The starting design is a 66-residue minibinder that lays its first helix across the bacterial ribonuclease VapC, with its second helix touching one edge of the site.

Target: MIYLESSALVKLVVAEPESSALRAYLAGQTGRVSSQLTRVEVLRAVRRANRPETTLRRAERTLERIALIPLDEPTLARAAALDPPALRSLDAIHLATALSIDRLHAVVTYDRRLADAAADAGLTVASPA

Starting design: SIAELKEQLFAQQRLYGIYEQRYDRVMRMKAERGLSPKEEAELASTIANLREVGGKIEALKRALAA

Backbone model:
């Protein structure tokens, strides 16, 4: 089971230098999971990049293939309590969601702050490039 | 397409499995020591999510059978 944070999901939809390495990494893994928060973050990132409507449709289809964990009260309560207090709210939600998954193989992110917080919490972090 | 529906079904089945593991963990805690109010809320949320995802799985199975 691999947790794909929003920065990783954008690279699956928008061609970036890391995209090929990311796809190769994921081909060796089973099960993709993330947060419902990515429905907001990924789609807004695609819109901000002024991509064609076909790219937005591809983003939607990509998200439909992933197990997206809802922002329920237990997840929000855990995110509110996570250390360090300086961790940004959206990163805390991603971290709380990842920590709620039994036998998670890795968190895949290109966001340095989330990567550091996930590693400090004992999660394996990957940023294929 | 049929391939897209199968991938969606696999994603929902993985999500269902995540909630099954949470349910099993919380039920073991309940049997051993009972649950705090926060843990009761986690159980209730887990049951609600199992019902919702189970419904999506059944809808996808019907779409694939048509």

The binder's Ala11, Leu15 and Ile18 cover a largely nonpolar patch, flanked by polar contacts. All structures and outcomes here come from computer prediction, not from laboratory measurement.

What happens if the binder's glutamate 42, which grazes the target's Pro74 from the second helix, becomes asparagine? Predicted affinity is about the same, so the start remains the working design. Asn42 rests against Pro74, but the binder's Ser45 loses its contacts, perhaps offsetting any gain.

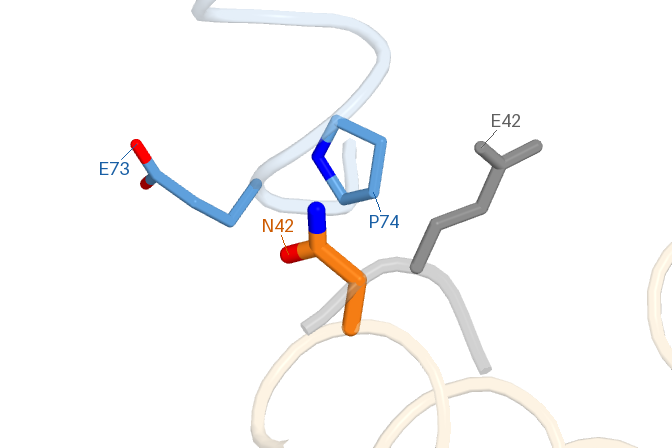
Glutamate 42 (gray, old) to asparagine (orange, new), with the target's Glu73 and Pro74 in blue. Throughout, dashed lines are the polar contacts of just the one model drawn; the discussion ignores those that don't recur across predictions.

On the first helix, arginine 14 lies against the target's Gly31. What does changing it to isoleucine do? Predicted affinity increases, and the change is kept. Ile14 also reaches the target's Met1 and Ala67, a surface that probably suits a compact, uncharged side chain.

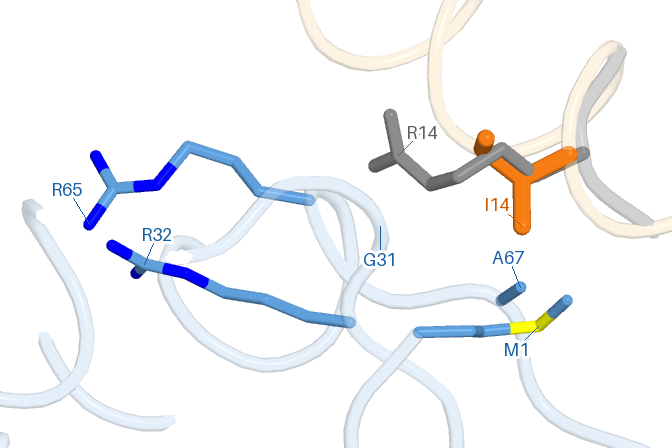
Arginine 14 to isoleucine, near the target's Met1, Gly31 and Ala67.

Arginine 22 hydrogen-bonds to the target's Ser100. How does lysine compare? Predicted binding holds steady, and arginine stays. Lysine preserves both the charge and the bond, which may explain the tie.

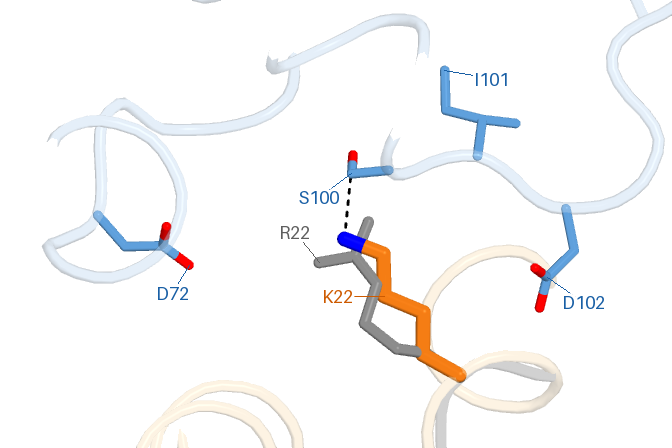
Arginine 22 to lysine, near the target's Asp72 and Ser100.

What about arginine 22 to phenylalanine, a ring in place of that hydrogen-bond donor? Again predicted affinity hardly moves, and the change is set aside. The ring leans on Ser100 while the binder's Arg25 bonds to that residue's backbone, possibly compensating.

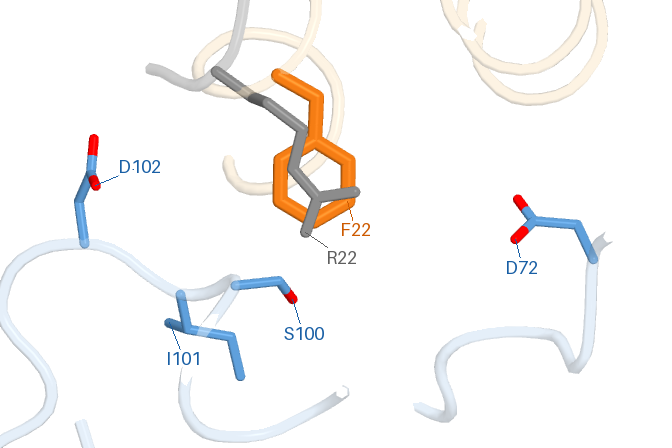
Arginine 22 to phenylalanine, near the target's Ser100 and Asp102.

Leucine 15 sits against the target's Ile69, and glutamine 21 skims its Asp102 and Arg103. What follows from leucine 15 to tryptophan with glutamine 21 to asparagine? Predicted affinity decreases sharply, and neither is kept. The binder can no longer be placed reliably. Tryptophan may crowd the center of the interface, though this trial cannot separate the changes.

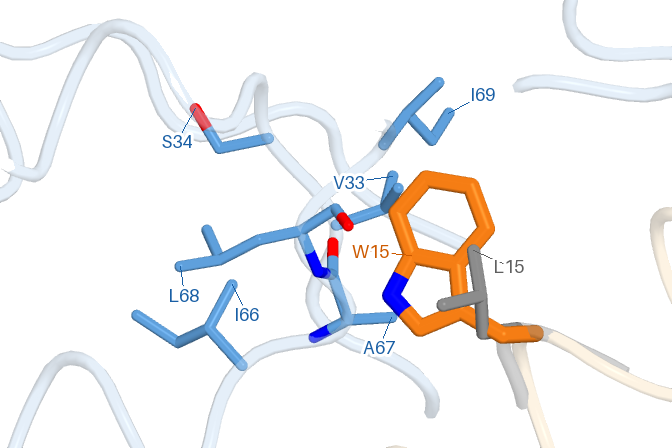
Leucine 15 to tryptophan, laid onto the earlier pose, near the target's Val33 and Ile69.

Alanine 11 nestles against the target's Arg65 and Ile66. How does arginine fare there? It is predicted to weaken binding, so alanine stays. Arg11 adds a hydrogen bond to the backbone of the target's Glu64 and touches Ala67, but its bulk and its charge beside Arg65 may cost more.

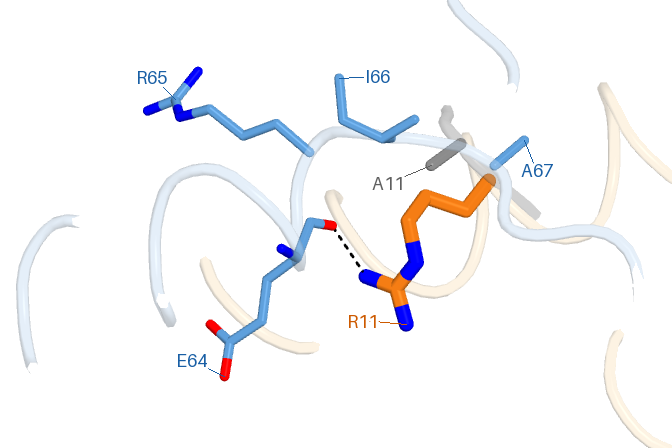
Alanine 11 to arginine, near the target's Glu64, Arg65 and Ile66.

Glutamate 7 forms a salt bridge with the target's Arg65, while tyrosine 19 brushes its Ile69 and Pro70. What of glutamate 7 to tryptophan with tyrosine 19 to leucine? The pair is predicted to strengthen binding and joins the working design. Trp7 lies against Arg65, Leu19 has no lasting contact, and the binder's Asn49 meets Pro70. Aromatic rings pair well with arginine, but either change could be responsible.

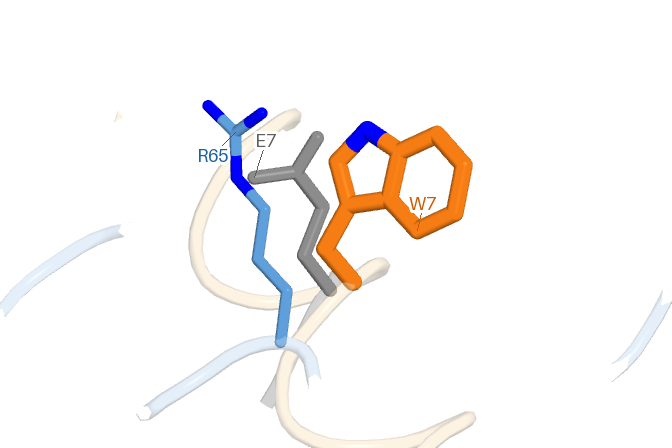
Glutamate 7 to tryptophan, beside the target's Arg65.

Isoleucine 18 touches the target's Met1 and Ile69, and glutamate 42 its Pro74. How do isoleucine 18 to phenylalanine and glutamate 42 to lysine do together? Predicted affinity decreases, and both are dropped. Lys42 still meets Pro74, while Phe18 trades Met1 for Ser100. The ring may disturb the fit, though the lysine could also contribute.

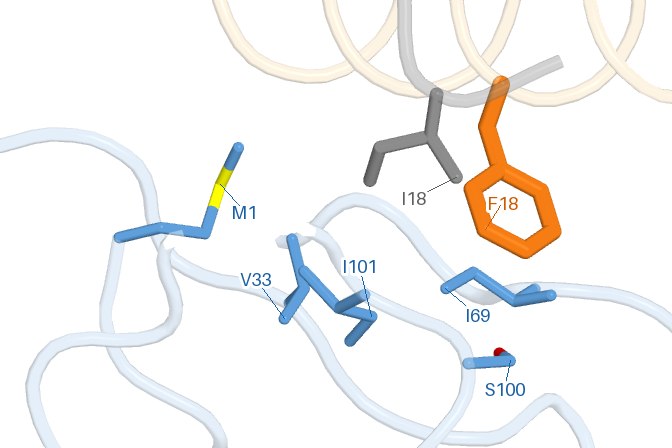
Isoleucine 18 to phenylalanine, near the target's Met1, Ile69 and Ser100.

Arginine 22 now bridges to the target's Asp72 as well as bonding to Ser100, and glutamate 4 just reaches its Arg65. What comes of glutamate 4 to alanine with arginine 22 to phenylalanine? Predicted binding weakens greatly, and neither carries forward. No dependable pose emerges, possibly because phenylalanine can make neither polar link.

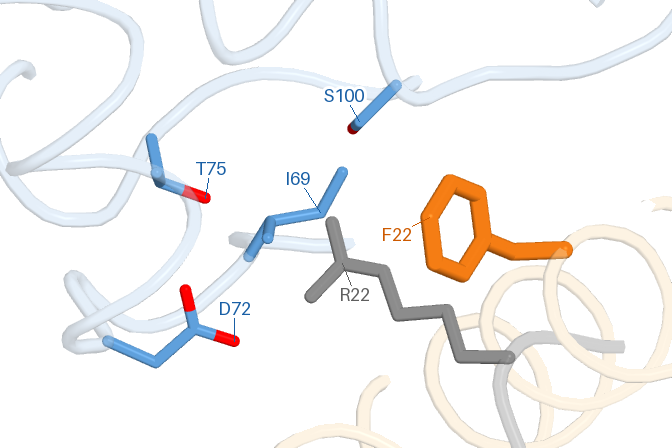
Arginine 22 to phenylalanine, near the target's Asp72 and Ser100.

Leucine 15 spans the target's Ala67, Leu68 and Ile69. What if it becomes isoleucine? Predicted affinity decreases steeply, so leucine stays. Ile15 misses Ile69, and the binder's Ala11 and Ile18 lose contacts too. Branching nearer the backbone apparently spoils how the helix sits.

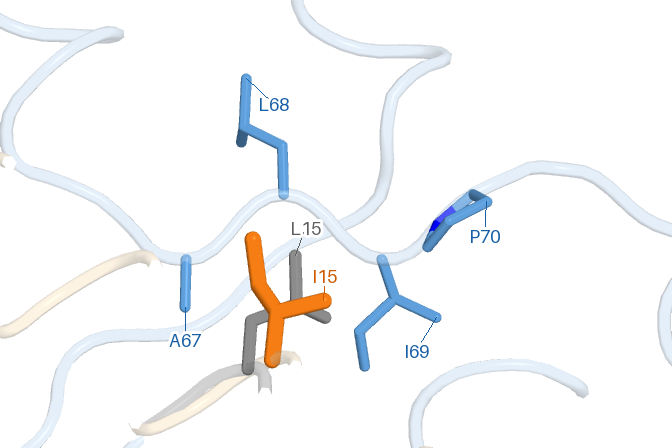
Leucine 15 to isoleucine, near the target's Ala67, Leu68 and Ile69.

With Trp7 now nearby, how does alanine 11 to arginine play out against the target's Arg65 and Ile66? It is predicted to weaken binding greatly and is discarded. Arginine again bonds to the backbone of the target's Glu64, but the binder's Gln8 loses its own bond to that residue. The spot seems to need a small side chain.

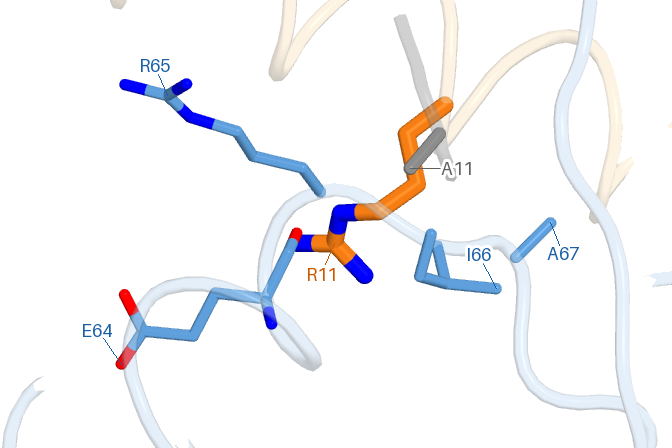
Alanine 11 to arginine, with the target's Glu64 through Ala67.

Glutamine 8 hydrogen-bonds to the target's Glu64. What does histidine do in its place? Predicted affinity is essentially unchanged, and glutamine remains. His8 touches Glu64 without the bond, suggesting that the bond contributes little.

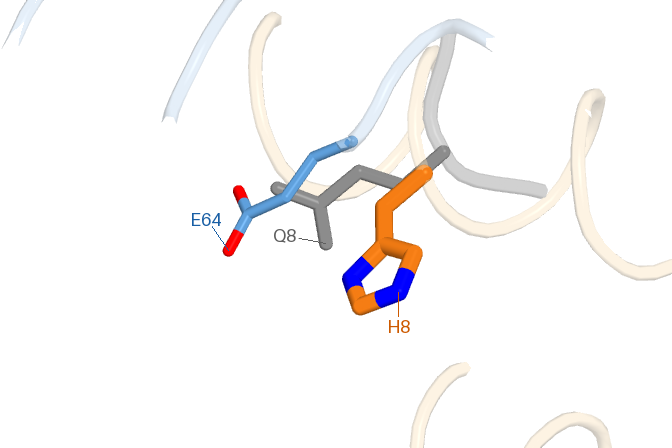
Glutamine 8 to histidine, beside the target's Glu64.

Glutamate 4 makes only glancing contact with the target's Arg65. What if it is shortened to aspartate? Predicted binding stays level, so the working design stands. Asp4 forms a salt bridge with Arg65, perhaps too exposed to water to add much.

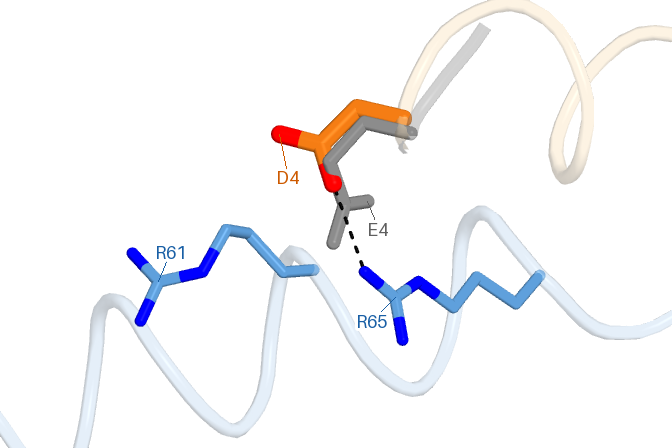
Glutamate 4 to aspartate, near the target's Arg61 and Arg65.

Isoleucine 14 covers the target's Met1, Gly31 and Ala67, while leucine 60 on the second helix has no regular target partner. What do isoleucine 14 to arginine and leucine 60 to methionine bring? Predicted affinity decreases by a wide margin, and both are rejected. Arg14 reaches the same residues, but the pose shifts, and Met60 stays out of contact. Arginine is the likelier cause, given the earlier trial at 14.

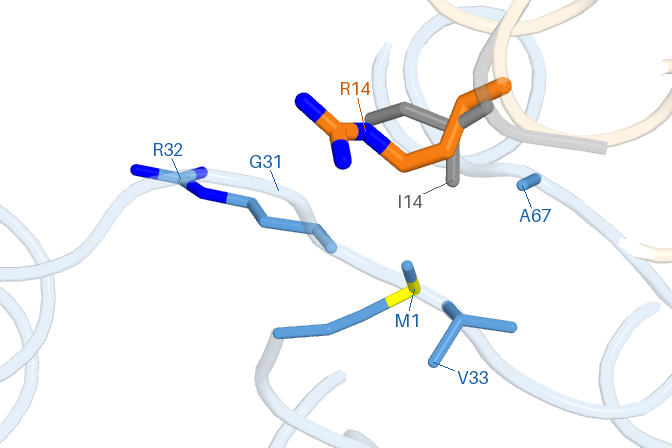
Isoleucine 14 to arginine, near the target's Met1, Gly31 and Ala67.

What about isoleucine 14 to threonine on that same patch, with glutamine 8 to arginine at the bond to the target's Glu64? The pair leaves predicted affinity about where it was and is not adopted. Thr14 retains Met1 and Ala67, and Arg8 rests on Glu64. Threonine's branched shape may stand in for isoleucine, unless the changes offset each other.

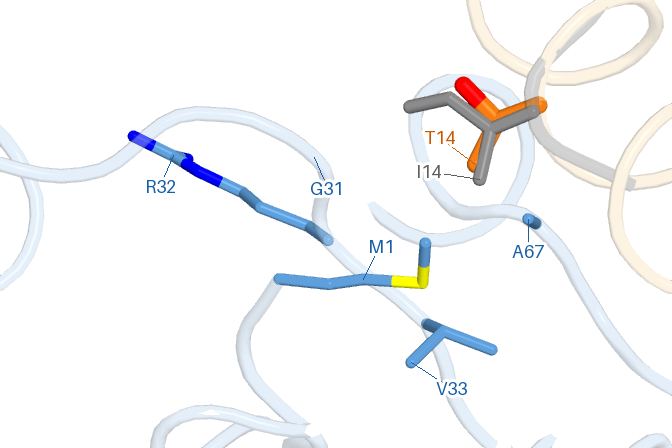
Isoleucine 14 to threonine, near the target's Met1, Gly31 and Ala67.

How does arginine 22 to phenylalanine fare alone, now that the arginine holds the target's Asp72 and Ser100? A large decrease in predicted affinity follows, and arginine stays. The model finds no reliable placement. This change was neutral earlier, so the working design may have come to depend on the salt bridge to Asp72.

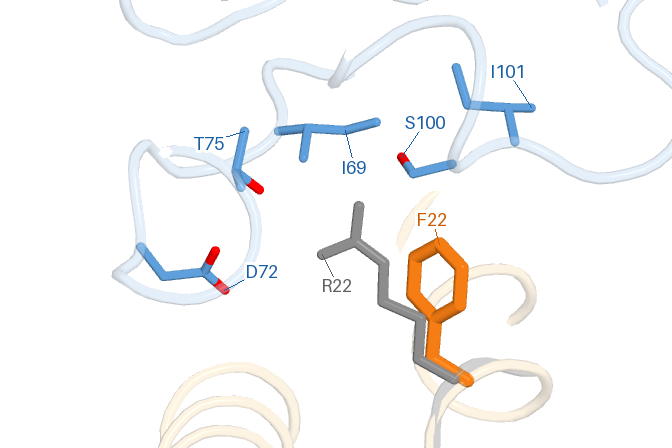
Arginine 22 to phenylalanine, laid onto the earlier pose, near the target's Asp72 and Ser100.

What if glutamate 4, at the fringe of the target's Arg65, becomes tryptophan? This is predicted to weaken binding and is left out. Trp4 contacts the target's Arg61 and Glu64, and the binder's Gln8 loses its hydrogen bond. That bond seemed dispensable before, so the contacts do not clearly explain the result.

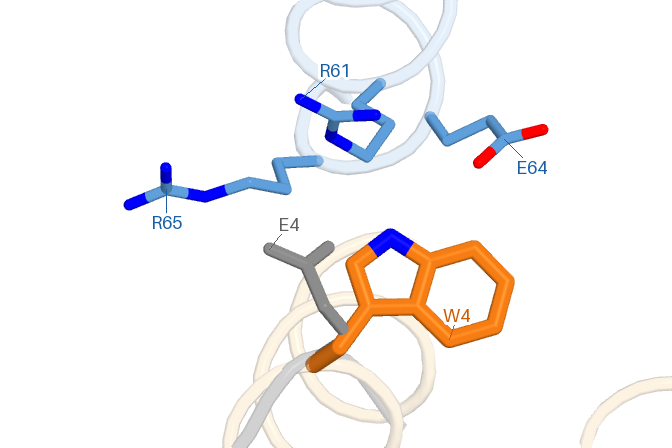
Glutamate 4 to tryptophan, near the target's Arg61, Glu64 and Arg65.

Glutamate 42 rests on the target's Pro74. What does changing it to asparagine do in the present working design? Predicted affinity increases greatly, and the change is kept. Asn42 still meets Pro74, while the binder's Leu19 reaches the target's Pro70. Its Arg22 leaves Ser100 to bond with Pro70's backbone and lie against Asp72, and Leu15 and Ile18 give up some contact. Removing a negative charge near the target's acidic Asp72 and Glu73 may allow this resettling, though its earlier neutrality suggests the benefit depends on the other changes.

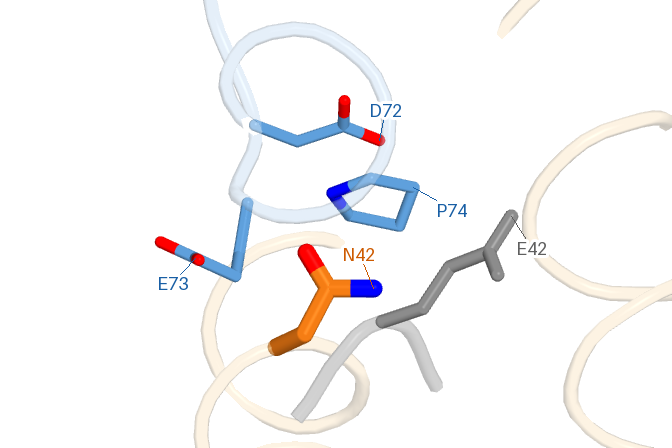
Glutamate 42 to asparagine, near the target's Asp72, Glu73 and Pro74.

The best design of the series combines arginine 14 to isoleucine, glutamate 7 to tryptophan, tyrosine 19 to leucine and glutamate 42 to asparagine. It is predicted to bind far more strongly than the start, with a confidently modelled interface.

Final design: SIAELKWQLFAQQILYGILEQRYDRVMRMKAERGLSPKEEANLASTIANLREVGGKIEALKRALAA

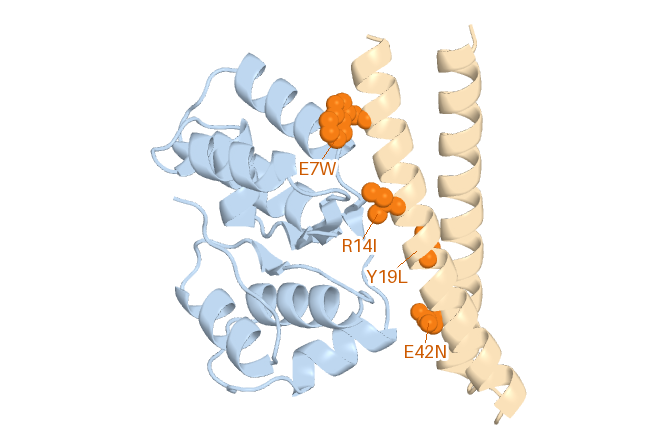
The final complex, with the target pale blue, the binder pale orange and the changed side chains as orange spheres.

Against VapC, the predictions favor a closely fitted nonpolar face on the binder's first helix: a small alanine at 11, a compact, uncharged residue at 14, and leucine at 15 with isoleucine at 18 over the target's Ile69. Around it they favor Trp7 and Leu19, tested only together, arginine at 22 to engage the target's Pro70 and Asp72, and, in that company, a neutral asparagine at 42. Position 8 appears tolerant of other polar residues, and position 4 accepts either acidic one. The predictions argue against arginine at 11 or 14, tryptophan at 4, isoleucine at 15, and phenylalanine at 22 once the salt bridge has formed. On the weaker evidence of paired changes, they also disfavor large rings at 15 and 18.